Researcher: A methionine ringed by greasy binder side chains marks this site on a MarR family protein from Coprococcus.

The target is: MNITDLLVLMQRIGKMHEQMLKELCRQYDLSLIEAKIIAFLHNNPTKDTAGDIVELRMLSKGNVSQAVDLLCQKGLLSKTADQTDRRKTHLSLLPSCENVTGAIDTFQSAFYHNLFDGFSLEEFQMFASLNERLASNVATIYHKGDY

The starting binder is: GFSEEDLKKMEGMSEPEQKIFTYEILLRYMLKSMKRKFKNGSFSKEDAKPYLIIFFMMLIYYELQTPQYYGFPDFELFDELYEDEEFLDFIKSL

Modeller: That is target M10. Mutations are always in the binder, and the residues they contact are the target's. All structures, and all verdicts on binding, come from computation rather than measurement.

Researcher: What do E17W, K19A and E24R do? E17 grazes K47, K19 salt-bridges E132, and E24 has no steady partner.

Modeller: Predicted affinity holds level, so the start remains the working design. W17 hydrogen-bonds to N44 and meets L56, which R24 brushes, perhaps offsetting the lost salt bridge.

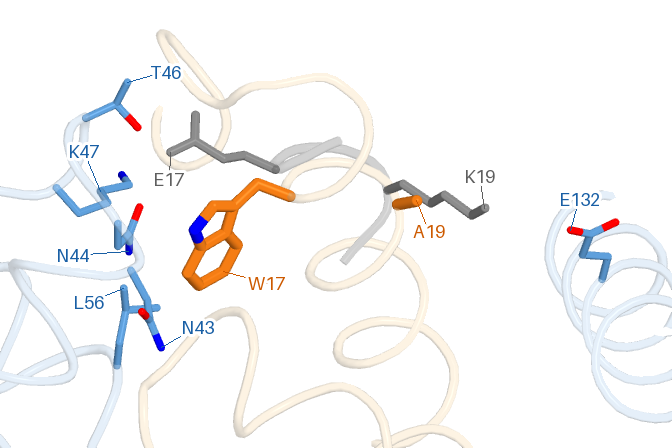
E17W and K19A near target N44, L56 and E132, with old side chains gray, new ones orange and target residues blue. Dashes in these pictures mark polar contacts in a single prediction; a bond that most other predictions lack is treated as absent in the text.

Researcher: And G12E with L52V? G12's backbone hydrogen-bonds to K47, and L52 rests on I3.

Modeller: The calculation is indifferent. E12 only skims K47, while the smaller V52 still reaches I3.

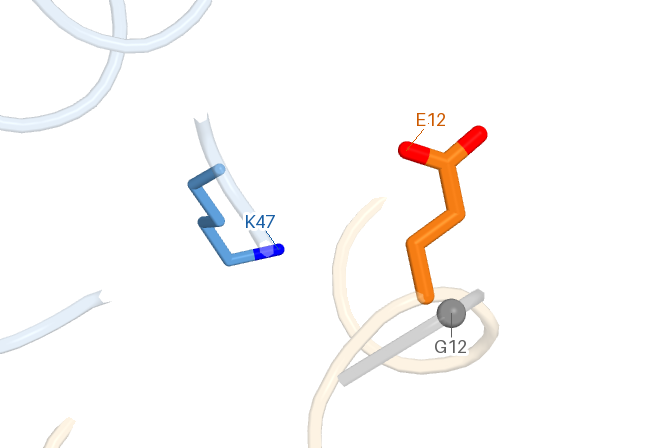
G12E beside target K47.

Researcher: L64 nestles among Y112, L115 and F116, and P73 touches H17. What about L64E with P73R?

Modeller: They are predicted to diminish binding, leaving no reliable pose. Burying a charge in leucine's oily pocket is a plausible cause, though R73 may contribute.

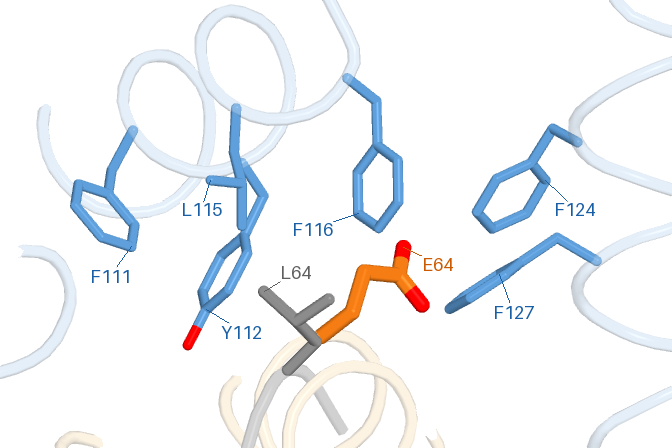
L64E among target Y112, L115 and F116.

Researcher: Then L64R, Y70N and F75L? Besides that pocket, these involve Y70 on L56 and R57, and F75 on M10, I13, G14 and H17.

Modeller: Predicted affinity decreases sharply, and placement is uncertain. The pocket probably dislikes either charge, but two aromatic rings vanish as well.

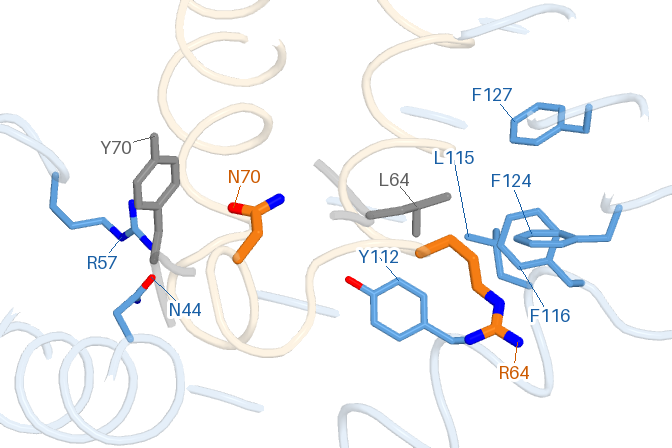
L64R and Y70N with target R57, Y112 and F116.

Researcher: What of I25N and F78K? I25 lies against Y142, and F78 covers L7, M10 and Q11.

Modeller: The pair is disfavored by the calculation, with no trustworthy pose. Both put polar groups on largely hydrophobic surfaces, so either could be responsible.

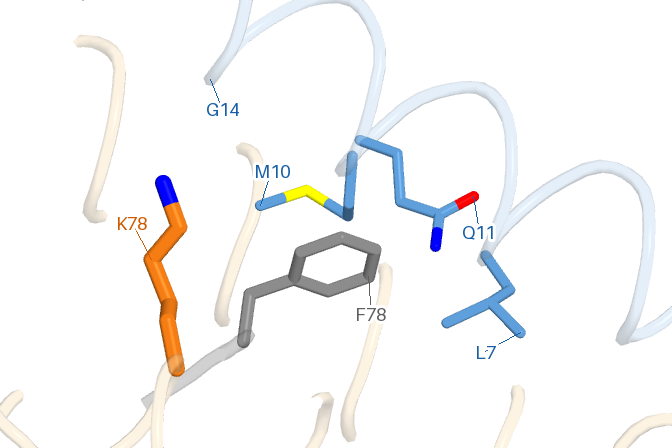
F78K near target L7, M10 and Q11.

Researcher: How about Y23K with F72M? Y23 touches A135 and hydrogen-bonds to N131's backbone, while F72 fills a hollow including H17, L21, K36 and F107.

Modeller: Predicted binding is essentially unchanged. K23 keeps A135 and salt-bridges E132, and M72 retains H17, L21 and K36. Methionine may be an adequate hydrophobic substitute, or the bridge may compensate.

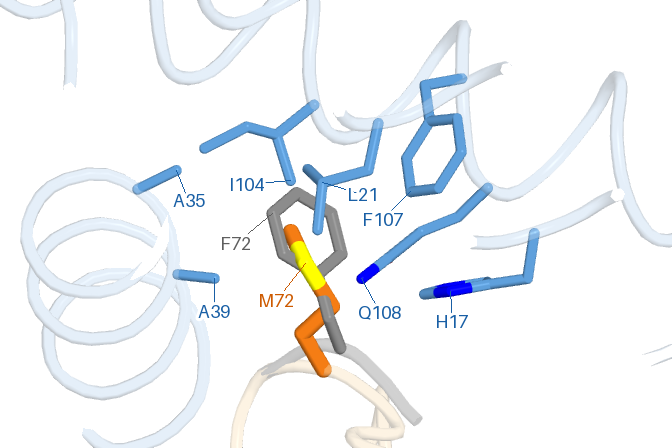
F72M among target H17, L21 and F107.

Researcher: Consider M30W and Y70R. M30 sits on V138, and Y70 on L56 and R57.

Modeller: The modelled interface deteriorates, and no dependable pose emerges. Tryptophan might crowd V138, or arginine might repel R57.

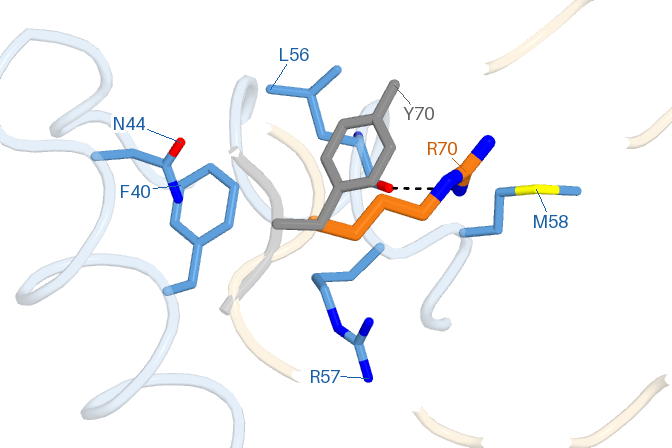
Y70R near target L56 and R57.

Researcher: S33 scarcely reaches Y147, and F78 spans L7, M10 and Q11. What follows from S33I with F78L?

Modeller: Little changes in predicted affinity. I33 settles against Y147, while L78 keeps only M10. A smaller hydrophobe seems tolerable at 78, at least alongside I33.

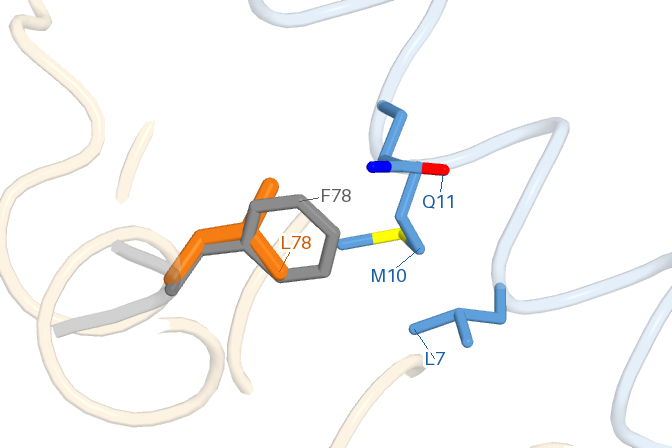
F78L with target L7, M10 and Q11.

Researcher: What about K19E, I53V and D74E? K19 pairs with E132, I53 touches I3 and L6, and D74 pairs with R57.

Modeller: Predicted affinity decreases, without a credible pose. Losing lysine was tolerated earlier, so repulsion between E19 and target E132 is a likelier culprit, though neither companion is cleared.

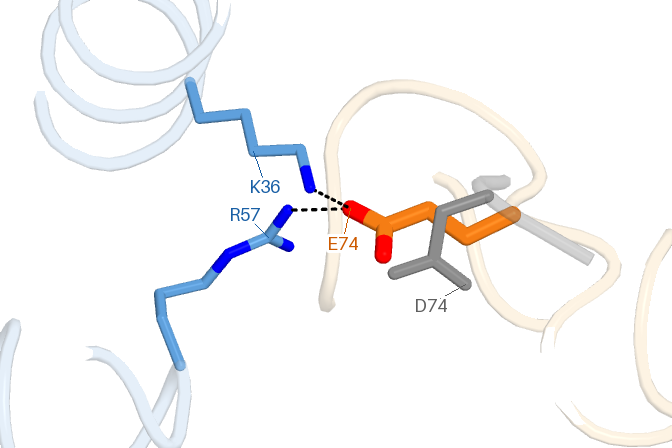
D74E near target K36 and R57.

Researcher: And M30W with Y61T? M30 contacts V138, while Y61 lies across F127, A128 and N131.

Modeller: The calculation disfavors this variant and cannot place it reliably. Threonine probably covers too little of that patch, but M30W also appeared in an earlier disfavored pair.

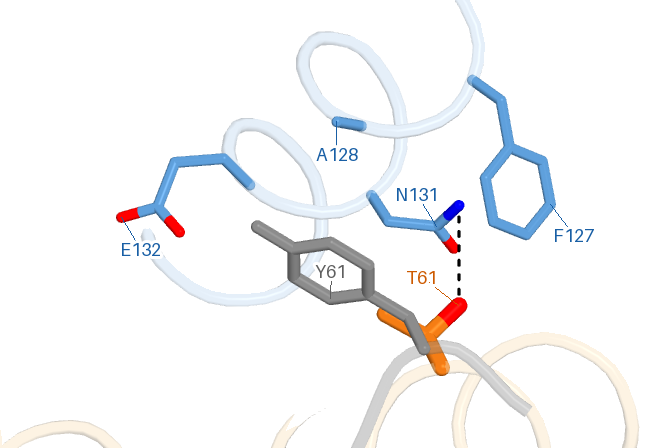
Y61T near target F127, A128 and N131.

Researcher: What happens with Y51P and P73M? Y51 brushes Y147, and P73 touches H17.

Modeller: They are predicted to boost binding greatly, and this becomes the working design. M73 reaches I13 and F111 as well as H17, plausibly burying more nonpolar surface. P51 has no steady contact, but could matter by reshaping its helix.

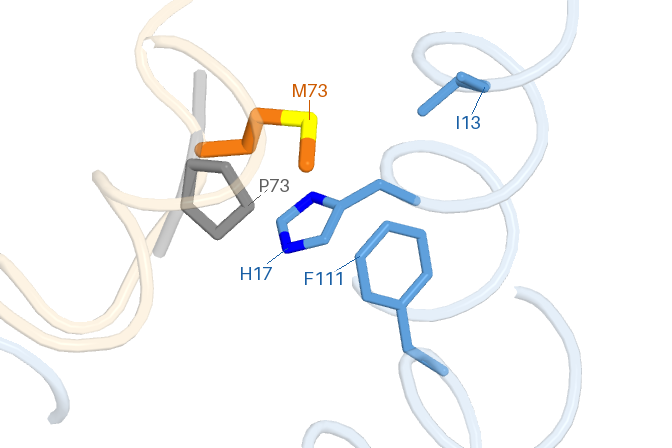
P73M with target I13, H17 and F111.

Researcher: On that background, E76L and K92R? E76 skims R57, and K92 skims T4 and L7.

Modeller: The modelled interface deteriorates badly. L76 finds no partner, R92 additionally grazes Q11, and binder P67 and F78 lose Y112 and Q11, respectively. These modest shifts hardly explain the drop.

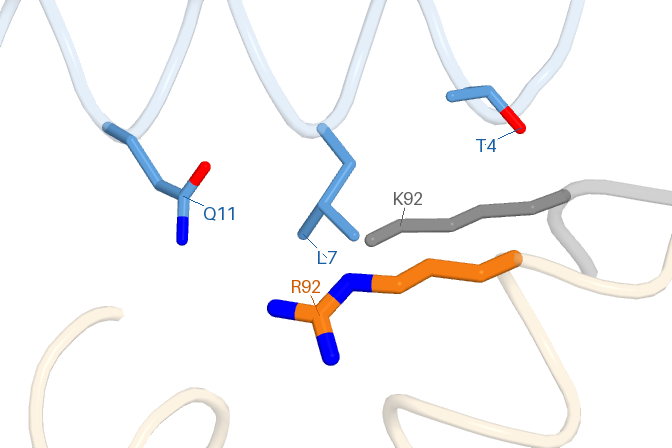
K92R near target T4, L7 and Q11.

Researcher: What about F2V and I54V? F2 lightly touches Y142 and H143, as I54 does L134 and V138.

Modeller: Predicted binding stays about even, so neither is kept. V2 still grazes Y142 and V54 loses contact, suggesting these light touches contribute little.

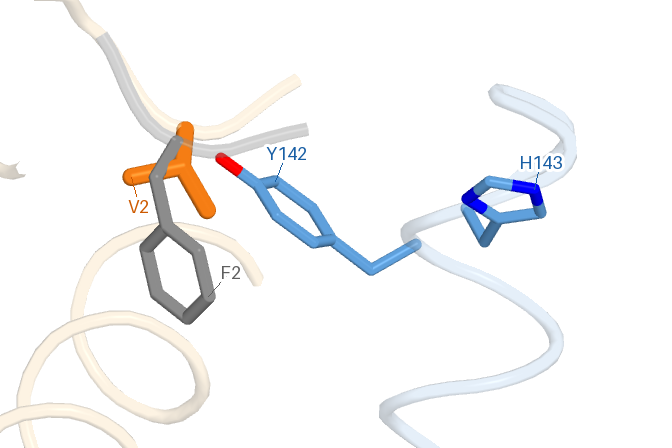
F2V beside target Y142 and H143.

Researcher: And E17R, Y61H and K92D? E17 now salt-bridges K47, Y61 covers its patch and hydrogen-bonds to E132, and K92 skims T4 and L7.

Modeller: Together they are strongly disfavored by the calculation. R17 pairs with E55 instead, H61 keeps the patch but loses the hydrogen bond, and D92 only brushes T4. Binder L64 also leaves F111. The smaller ring at 61 may matter, but nothing isolates it.

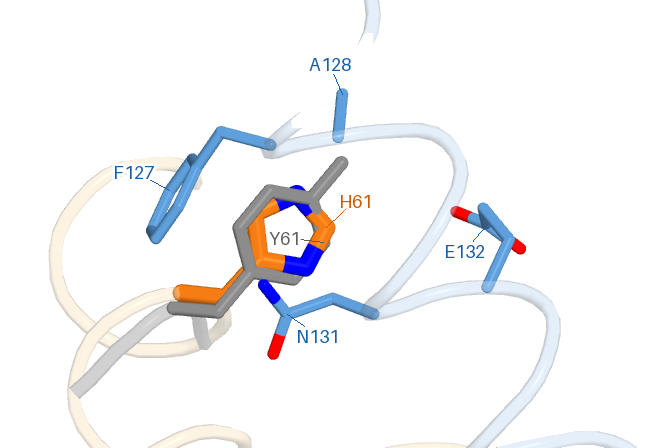
Y61H with target F127, N131 and E132.

Researcher: How do L52M and P67A fare? L52 now only grazes I3, while P67 touches Y112 and hydrogen-bonds to N43 through its backbone.

Modeller: Predicted affinity increases, and both join the working design. M52 sits against I3, while A67 meets H17 and makes a backbone hydrogen bond to Q108. Methionine's reach could help, as could a backbone freed from proline.

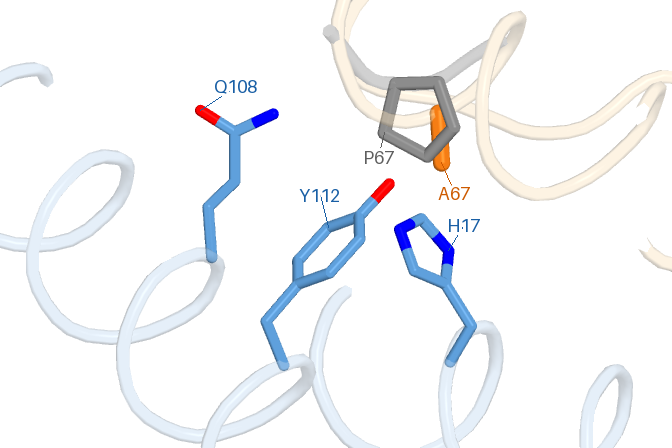
P67A near target H17, Q108 and Y112.

Researcher: What of I25V, Y29F and L64P? I25 touches Y142, Y29 touches I141 and Y142, and L64 contacts F111, Y112, L115, F116 and F127.

Modeller: This set is predicted to diminish binding. V25 keeps Y142 and F29 adds Y147, but P64 retains only Y112 and L115. Proline probably underfills the pocket and disturbs the helix.

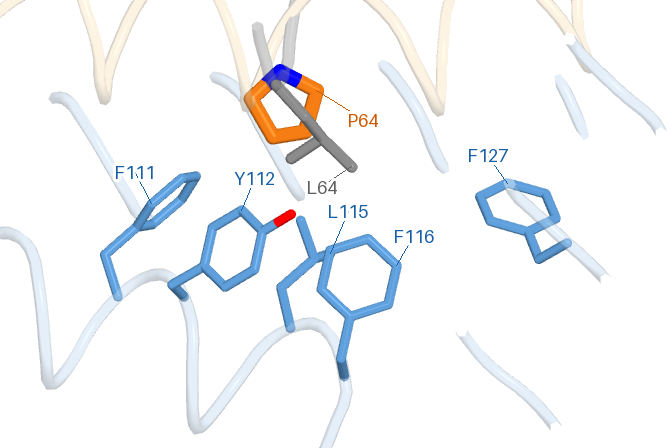
L64P among target F111, Y112, L115, F116 and F127.

Researcher: And G1Y with F78W? G1 brushes Y142 and H143, and F78 covers L7, M10 and Q11.

Modeller: The modelled interface deteriorates. Y1 lies against A139, Y142 and H143, and W78 keeps the same partners. However, binder F2 loses Y142 and binder Y82 its hydrogen bond to Q11, so the added bulk may displace neighbours.

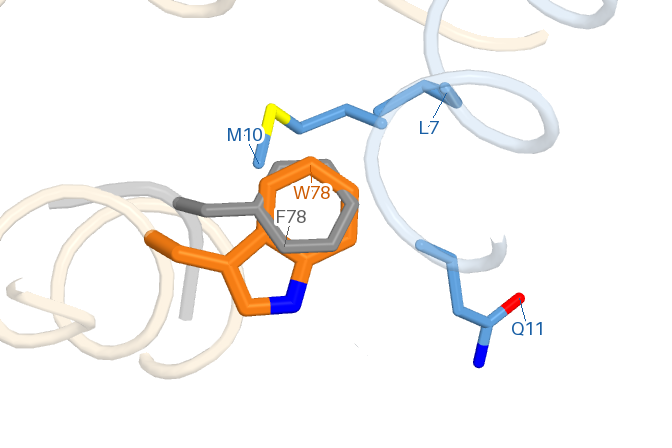
F78W beside target L7, M10 and Q11.

Researcher: What about F2Y, Y29F and A67L? F2 rests on Y142, Y29 on I141 and Y142, and A67 meets H17 and Q108.

Modeller: The calculation favors them, and all are kept. Y2 adds H143, F29 adds Y147, and L67 lies against Q108 and F111. Broader packing is the likely reason, though Y29F also appeared in a disfavored variant and no single mutation can be credited.

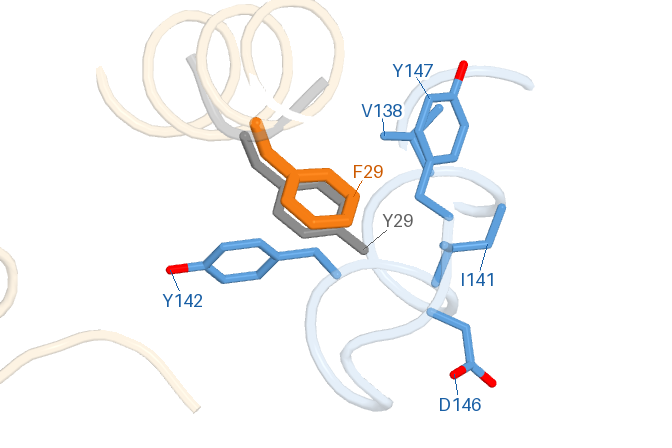
Y29F near target I141, Y142 and Y147.

Researcher: Which design is best overall?

Modeller: That one, combining F2Y, Y29F, Y51P, L52M, P67L and P73M. Its interface is confidently modelled, and its predicted binding far exceeds the start's.

Its sequence is: GYSEEDLKKMEGMSEPEQKIFTYEILLRFMLKSMKRKFKNGSFSKEDAKPPMIIFFMMLIYYELQTLQYYGFMDFELFDELYEDEEFLDFIKSL

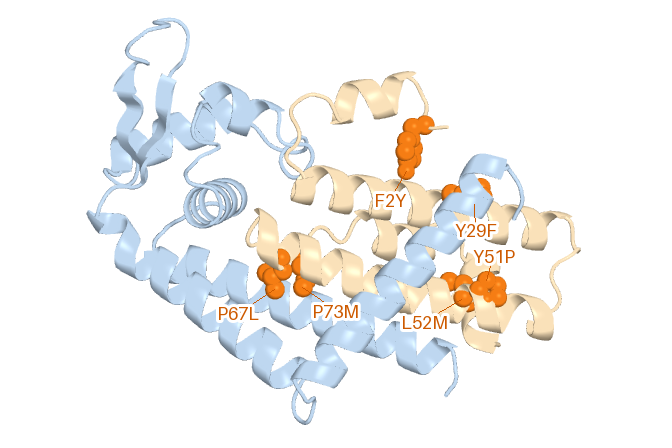
The final complex, target pale blue and binder pale orange, with side chains that differ from the start as orange spheres.

Researcher: So what does this target want?

Modeller: The predictions favor broad hydrophobic coverage. On the binder, that means leucine at 64 in the pocket around target Y112, flexible nonpolar side chains at 67 and 73 reaching target F111, and methionine at 52 against target I3. Binder F56, F75 and F78 surround target M10, while aromatics at 2 and 29 flank target Y142. Tyrosines at 61 and 70 look worth keeping, as do the salt bridges from binder E17 and K19 to target K47 and E132, although some exchange is tolerated there.

The calculations argue against charge or proline at 64, lysine or tryptophan at 78, tryptophan at 30, an acid facing target E132, and replacing binder K92. Because mutations always came in groups, each preference remains an inference.